The target is a CheW-like domain-containing protein from Treponema, and the sequence used here may represent just one of its domains. The site lies mostly on β-strands and mixes hydrophobic side chains with charged ones.

Target sequence: MLENKQTQDSYFSFKLSSVMFSLPVKYVREVFEFEKITPIPNSLAYLKGVMNVRGNVVSIADFRMLFGFECSDDLKGTQIIIMEIPRAGGEKPFPLGIIADSVDVVSPLNLISAESKAYGITEDKAKFVSAVARRDDEFILVLNPEKILEFIESDVSRAVDLLALGRQI

Starting nanobody (VHH): QVQLVESGGGLVQSGDSLRLSCTASGRTQFIKSMGWYRQAPGKRRELVADIKSSGKANYADSVKGRFTISRDNTKDTVYLQMNSLKPEDTAVYYCNAKDYIKGGEYWGKGTQVTVSS

The predicted pose of the binder on its target:
Amino acid sequence: MLENKQTQDSYFSFKLSSVMFSLPVKYVREVFEFEKITPIPNSLAYLKGVMNVRGNVVSIADFRMLFGFECSDDLKGTQIIIMEIPRAGGEKPFPLGIIADSVDVVSPLNLISAESKAYGITEDKAKFVSAVARRDDEFILVLNPEKILEFIESDVSRAVDLLALGRQI
Amino acid sequence: QVQLVESGGGLVQSGDSLRLSCTASGRTQFIKSMGWYRQAPGKRRELVADIKSSGKANYADSVKGRFTISRDNTKDTVYLQMNSLKPEDTAVYYCNAKDYIKGGEYWGKGTQVTVSS
Repeated sequence: MLENKQTQDSYFSFKLSSVMFSLPVKYVREVFEFEKITPIPNSLAYLKGVMNVRGNVVSIADFRMLFGFECSDDLKGTQIIIMEIPRAGGEKPFPLGIIADSVDVVSPLNLISAESKAYGITEDKAKFVSAVARRDDEFILVLNPEKILEFIESDVSRAVDLLALGRQI
Repeated sequence: QVQLVESGGGLVQSGDSLRLSCTASGRTQFIKSMGWYRQAPGKRRELVADIKSSGKANYADSVKGRFTISRDNTKDTVYLQMNSLKPEDTAVYYCNAKDYIKGGEYWGKGTQVTVSS
């Protein structure tokens, strides 16, 4: 109990637009440079498409759009972060990819007692941020991927299902 | 942290082939490229080939057309197929990995390849 091997949770930091975010490393399955995603016709703007990841179809969401940030249509030079997100009712984590404008480091973070609204997140999006951290002289918003998935899961699942039916038809 | 383990080196004759392998373990989800460097006695370590997570490969001019880098479906193991070996290919071959973490670079202990005339 005293010997968590000096584990503080490690966090993977990255930028969405100009804002520094992070998430616990336990959610991160893999990181790619952006190459190609298959668009989903008539989907929500933040659902950019799907990728084949090791034989599995994974939806790619643009959280910059979800948070209402300014973002470029040109995805060259961005990274795709593949997450595996635990679900209460599911036996397997839900795979979800997100677009990052840049990646930074994996490090422990000093979580501070501060509300995300003070850092440019609107009230209706505050639930998607679980904590604020400080590193040197910058602030980092810690994502809550499980809360985000609760909000978007049906849309993501429907888009994948429609794409699969289209390929069969 | 990432650990790299090489295998497949040895002594061969000019014109022979060898296949090297390197397996990464540990926190491998952040690796952006893996590859091979070599160092002959009295020479600087030089890039031989590398492959990005996207599958894009780069080769040194001295090995193009003779060497092929590839990796398995897990992306944790890379291979270097070395064909038409020459005595000047004699060196210690080191596996290398770079990750998306600033300053993240990892090296294997190396495996000797010796090509006799």

Numbering is sequential along each chain and follows no antibody scheme. The site includes target Phe12, Arg29 to Glu33, Gln79 and Val103 to Val106 in strands, Val25 in a helix, and Val28 and Arg54 in loops. All structures and changes in binding come from computation, not experiment.

## Phe30→Val

The first variant shrinks Phe30 in CDR1 to valine. The starting design has no reliably modelled pose, so the original contacts are unknown. The mutation is computed to be unfavorable and is dropped. The variant cannot be placed reliably either, leaving no contacts to explain the result.

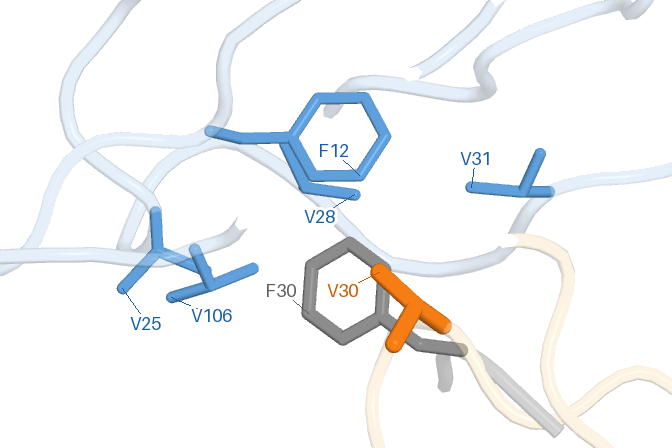
Phe30→Val near target Phe12, Val25, Val28, Val31 and Val106, with the old side chain gray, the new one orange and target residues blue. Only one of the repeated predictions is pictured each time, with dashes for its possible hydrogen bonds; some don't hold up in repeat predictions, and the text doesn't count them.

## Lys102→Met

Uncharged methionine replaces CDR3 Lys102, whose partners are likewise undefined. This variant comes out behind in the prediction, and the starting design remains the current lead. The charge may matter, but the pose is still too uncertain to tell.

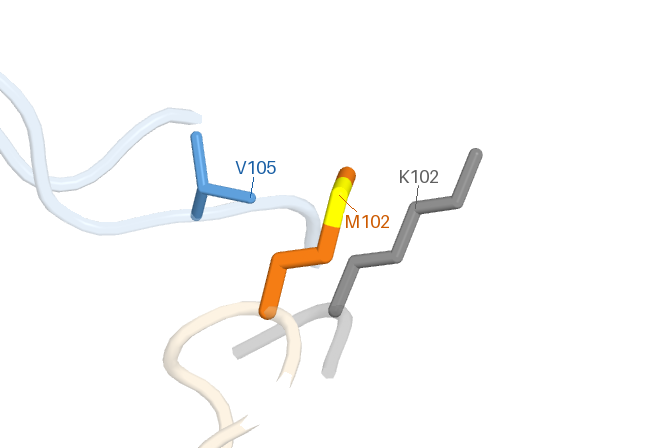
Lys102→Met beside target Val105.

## Ser53→Asn

In CDR2, Ser53, also without assignable contacts, becomes asparagine. The mutation is predicted to stabilize the complex greatly, and the variant becomes the current lead.

A well-defined pose now emerges. Binder Asn53 hydrogen-bonds to the backbone of target Val31 and rests against target Phe32, while its own backbone bonds to target Arg54. An amide reaches farther than a serine hydroxyl and can both donate and accept hydrogen bonds, which probably suits this exposed stretch of strand.

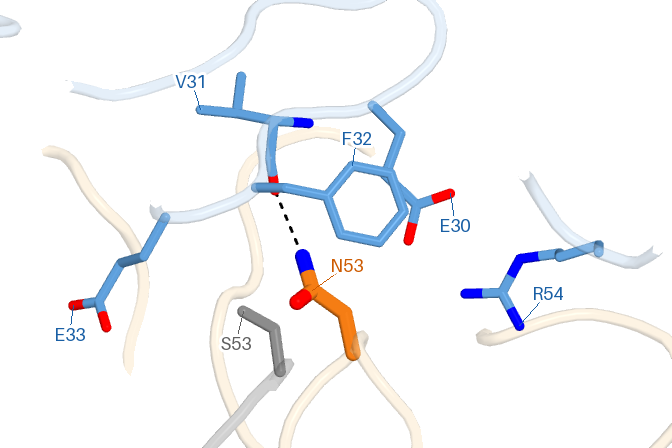
Ser53→Asn with target Glu30 to Glu33 and Arg54.

## Asn53→Arg

Arginine replaces the asparagine that contacts target Val31, Phe32 and Arg54. The change is expected to hurt severely, so Asn53 stays. The pose becomes uncertain again, perhaps because a long, positive side chain is hard to accommodate near target Arg54.

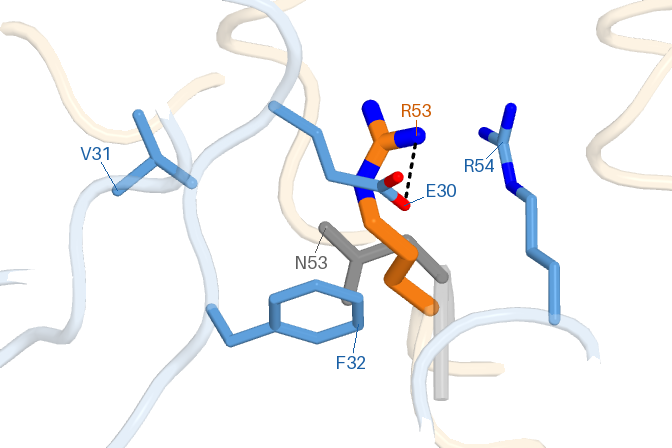
Asn53→Arg with target Glu30, Val31, Phe32 and Arg54.

## Ser54→Thr + Ala57→Thr

Two CDR2 residues change together: Ser54, which grazes target Phe32 and Glu35, and Ala57, which has no consistent target contact. The pair is computed to be favorable, and both mutations are carried forward.

Binder Thr54 lies against target Glu35, Thr57 still lacks a steady partner, and binder Lys52 gains a salt bridge to target Glu33. The β-branched threonines may steady the loop, but neither can be credited alone.

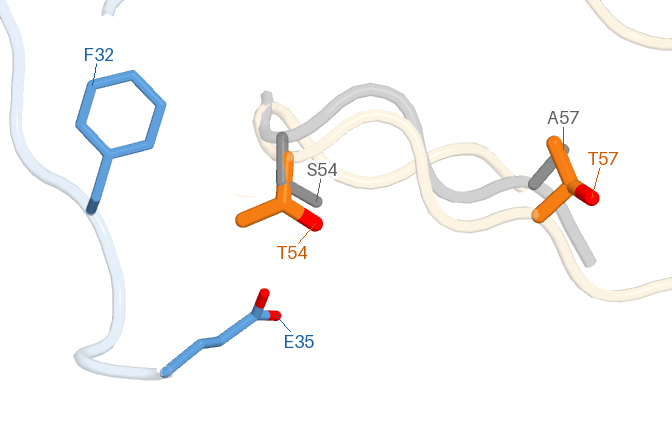
Ser54→Thr + Ala57→Thr with target Phe32 and Glu35.

## Asn53→His

In the current lead, binder Asn53 hydrogen-bonds to target Glu30 as well as contacting Val31, Phe32 and Arg54. With histidine in its place, the variant falls far behind in the prediction and is discarded. No dependable pose remains, suggesting that the bulkier ring cannot reproduce the amide's geometry despite being polar.

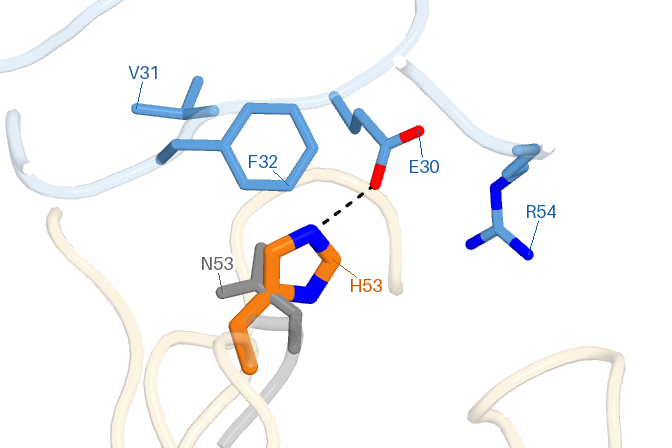
Asn53→His with target Glu30, Val31, Phe32 and Arg54.

## Ile101→Leu

Ile101 in CDR3, which sits against target Phe12, Val105 and Val106, becomes its isomer leucine. The mutation is expected to help and joins the current lead.

Leucine covers the same hydrophobic residues. Elsewhere, binder Gln29 gains contact with target Val28 and binder Lys102 forms a salt bridge with target Asp104, while binder Thr54 loses its packing against target Glu35. Moving the side chain's branch point may let the nanobody settle differently on the site.

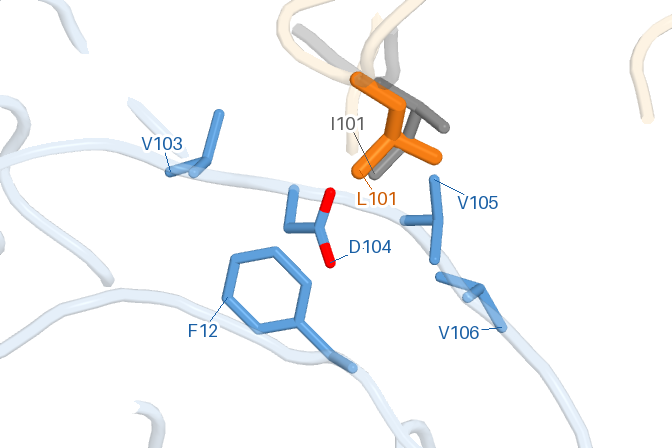
Ile101→Leu with target Phe12 and Val103 to Val106.

## Tyr100→Phe

This mutation removes the hydroxyl from CDR3 Tyr100, a residue that contacts target Val31, Phe32, Glu33 and Gln79 and hydrogen-bonds to the Glu33 backbone. The variant comes out ahead in the prediction and becomes the current lead.

Phenylalanine keeps the packing without the hydrogen bond, and a backbone bond between binder Gln29 and target Val31 also disappears. The contacts do not explain the gain, though burying the hydroxyl may have cost more than its bond returned.

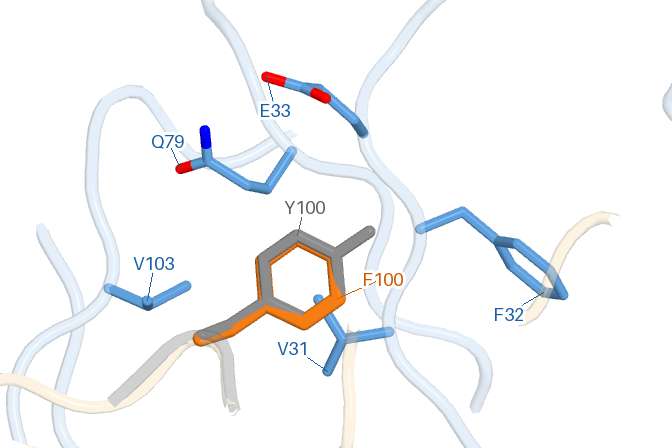
Tyr100→Phe with target Val31 to Glu33, Gln79 and Val103.

## Asn53→Asp

Aspartate keeps the shape of binder Asn53 but brings a negative charge to the position facing target Glu30, Val31, Phe32 and Arg54. It is predicted to destabilize the complex strongly and is not kept.

The former contacts give way to a hydrogen bond with the backbone of target Glu33. New contacts from binder Gln29, Thr54 and Phe100 do not compensate. A carboxylate cannot donate hydrogen bonds, and it is probably repelled by target Glu30.

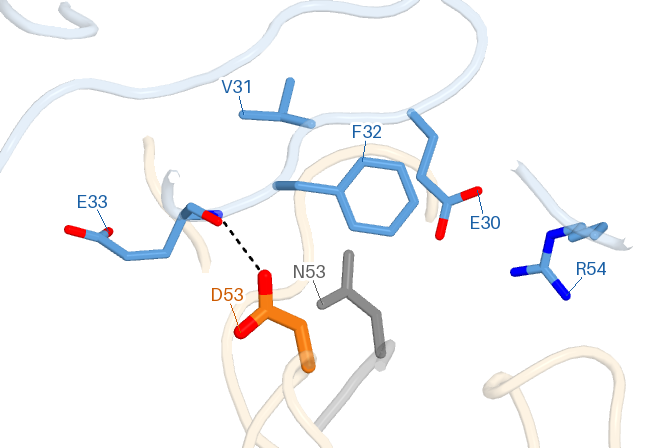
Asn53→Asp with target Glu30 to Glu33 and Arg54.

## Lys52→Asn

CDR2 Lys52, which by now only brushes target Glu33, becomes asparagine. Predicted binding is essentially unchanged, and the current lead keeps lysine. Asparagine makes no lasting target contact, so this position appears to contribute little here.

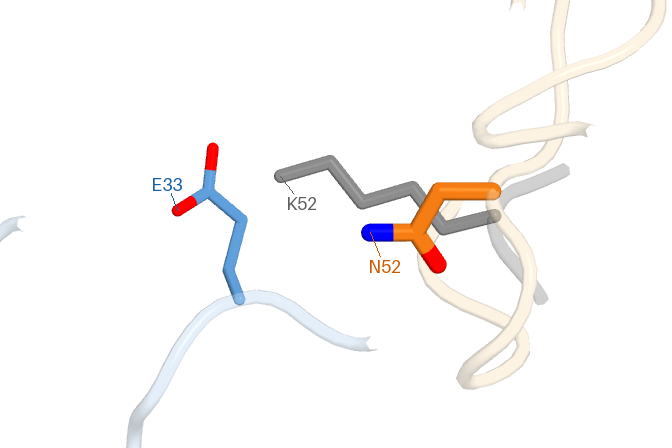
Lys52→Asn beside target Glu33.

## Asn53→Ser

The original serine returns in place of binder Asn53, which engages target Glu30, Val31, Phe32 and Arg54. The reversion is computed to be highly unfavorable and is rejected. Serine only skims target Val31 and Phe32 and makes none of the hydrogen bonds, suggesting that the later mutations cannot stand in for that network.

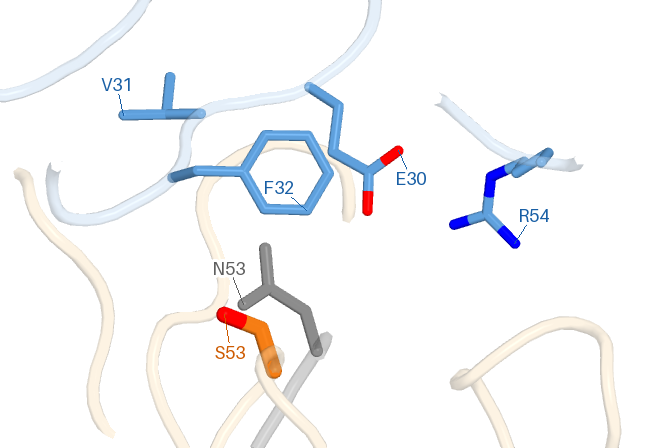
Asn53→Ser with target Glu30, Val31, Phe32 and Arg54.

## Phe30→Leu

Leucine replaces binder Phe30, whose ring lies among target Phe12, Val25, Val28, Val31 and Val106 in the current lead. The mutation is expected to hurt, so phenylalanine stays. Leucine reaches only target Phe12. Together with the earlier valine variant, this implies that hydrophobicity is not enough and that the patch needs the breadth of a ring.

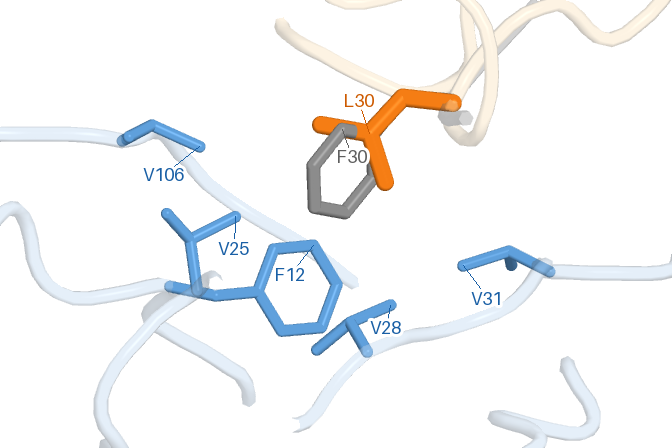
Phe30→Leu with target Phe12, Val25, Val28, Val31 and Val106.

## Asn53→Leu

Binder Asn53, hydrogen-bonded to target Glu30, Val31 and Arg54 and resting on Phe32, is exchanged for a nonpolar residue of similar size. The variant comes out far behind in the prediction and is set aside. Leucine retains only the contact with target Phe32, so filling the space apparently cannot replace the polar interactions.

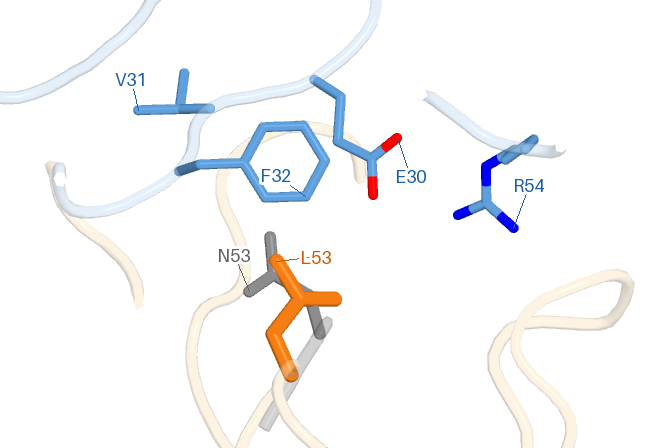
Asn53→Leu with target Glu30, Val31, Phe32 and Arg54.

## Asn53→Gly

Glycine removes the binder side chain that meets target Glu30, Val31 and Phe32. This is computed to be unfavorable, though less so than the other replacements for Asn53, and the current lead stands.

Glycine makes only glancing contact with target Phe32. However, binder Gln29, Lys52 and Thr54 gain polar interactions with target Val31, Glu33 and Glu35, respectively, which may soften the loss.

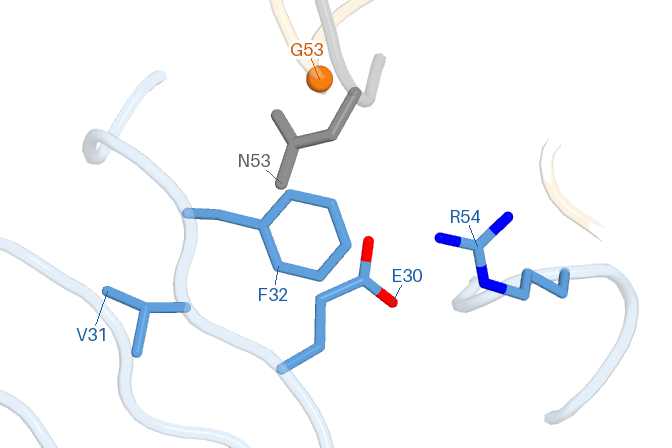
Asn53→Gly with target Glu30, Val31, Phe32 and Arg54.

## Phe100→His

Histidine puts a smaller, more polar ring where binder Phe100 meets target Val31, Phe32, Glu33 and Gln79. It is predicted to destabilize the complex and is not adopted.

Histidine loses contact with target Gln79 but hydrogen-bonds to the backbone of target Val31, as does the backbone of binder Gln29. As with tyrosine, added hydrogen bonding seems to be worth less here than a fully nonpolar ring.

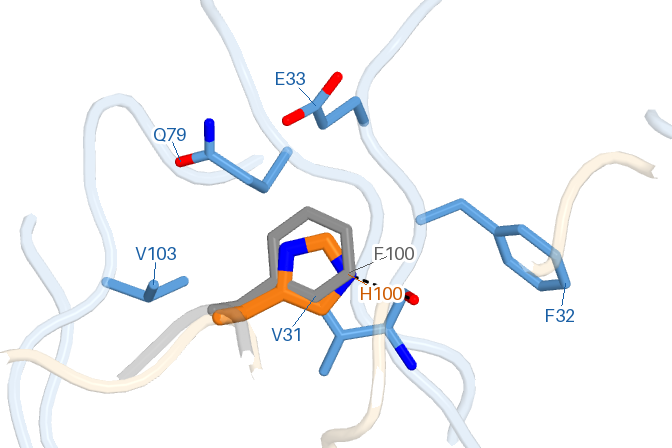
Phe100→His with target Val31 to Glu33, Gln79 and Val103.

## What the target wants from a binder

The best design overall carries Ser53→Asn + Ser54→Thr + Ala57→Thr + Tyr100→Phe + Ile101→Leu. It comes out far ahead of the starting design in the prediction, with a confidently modelled interface.

Final sequence: QVQLVESGGGLVQSGDSLRLSCTASGRTQFIKSMGWYRQAPGKRRELVADIKNTGKTNYADSVKGRFTISRDNTKDTVYLQMNSLKPEDTAVYYCNAKDFLKGGEYWGKGTQVTVSS

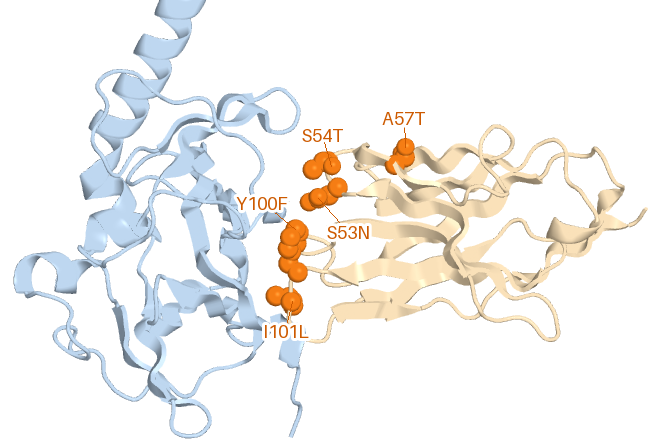
The final complex, with the target pale blue, the binder pale orange and side chains that differ from the start as orange spheres.

The predictions favor a precise polar anchor combined with hydrophobic packing. The anchor is asparagine at binder position 53, a compact, neutral amide that bonds to target Glu30 and the Val31 backbone. The packing comes from phenylalanine at binder position 30, spanning target Phe12 and nearby valines; phenylalanine at 100, against target Val31 to Glu33 and Gln79; and leucine at 101, against target Phe12, Val105 and Val106.

Around this core, binder Lys102 and Lys32 form salt bridges with target Asp104 and Glu33, respectively, and binder Arg27 and Gln29 add packing, although of these only Lys102 is tested by mutation. Binder position 52 tolerates asparagine.

The predictions argue against charged, bulkier, nonpolar or smaller replacements at binder position 53, smaller aliphatic residues at 30, polar rings at 100 and methionine at 102.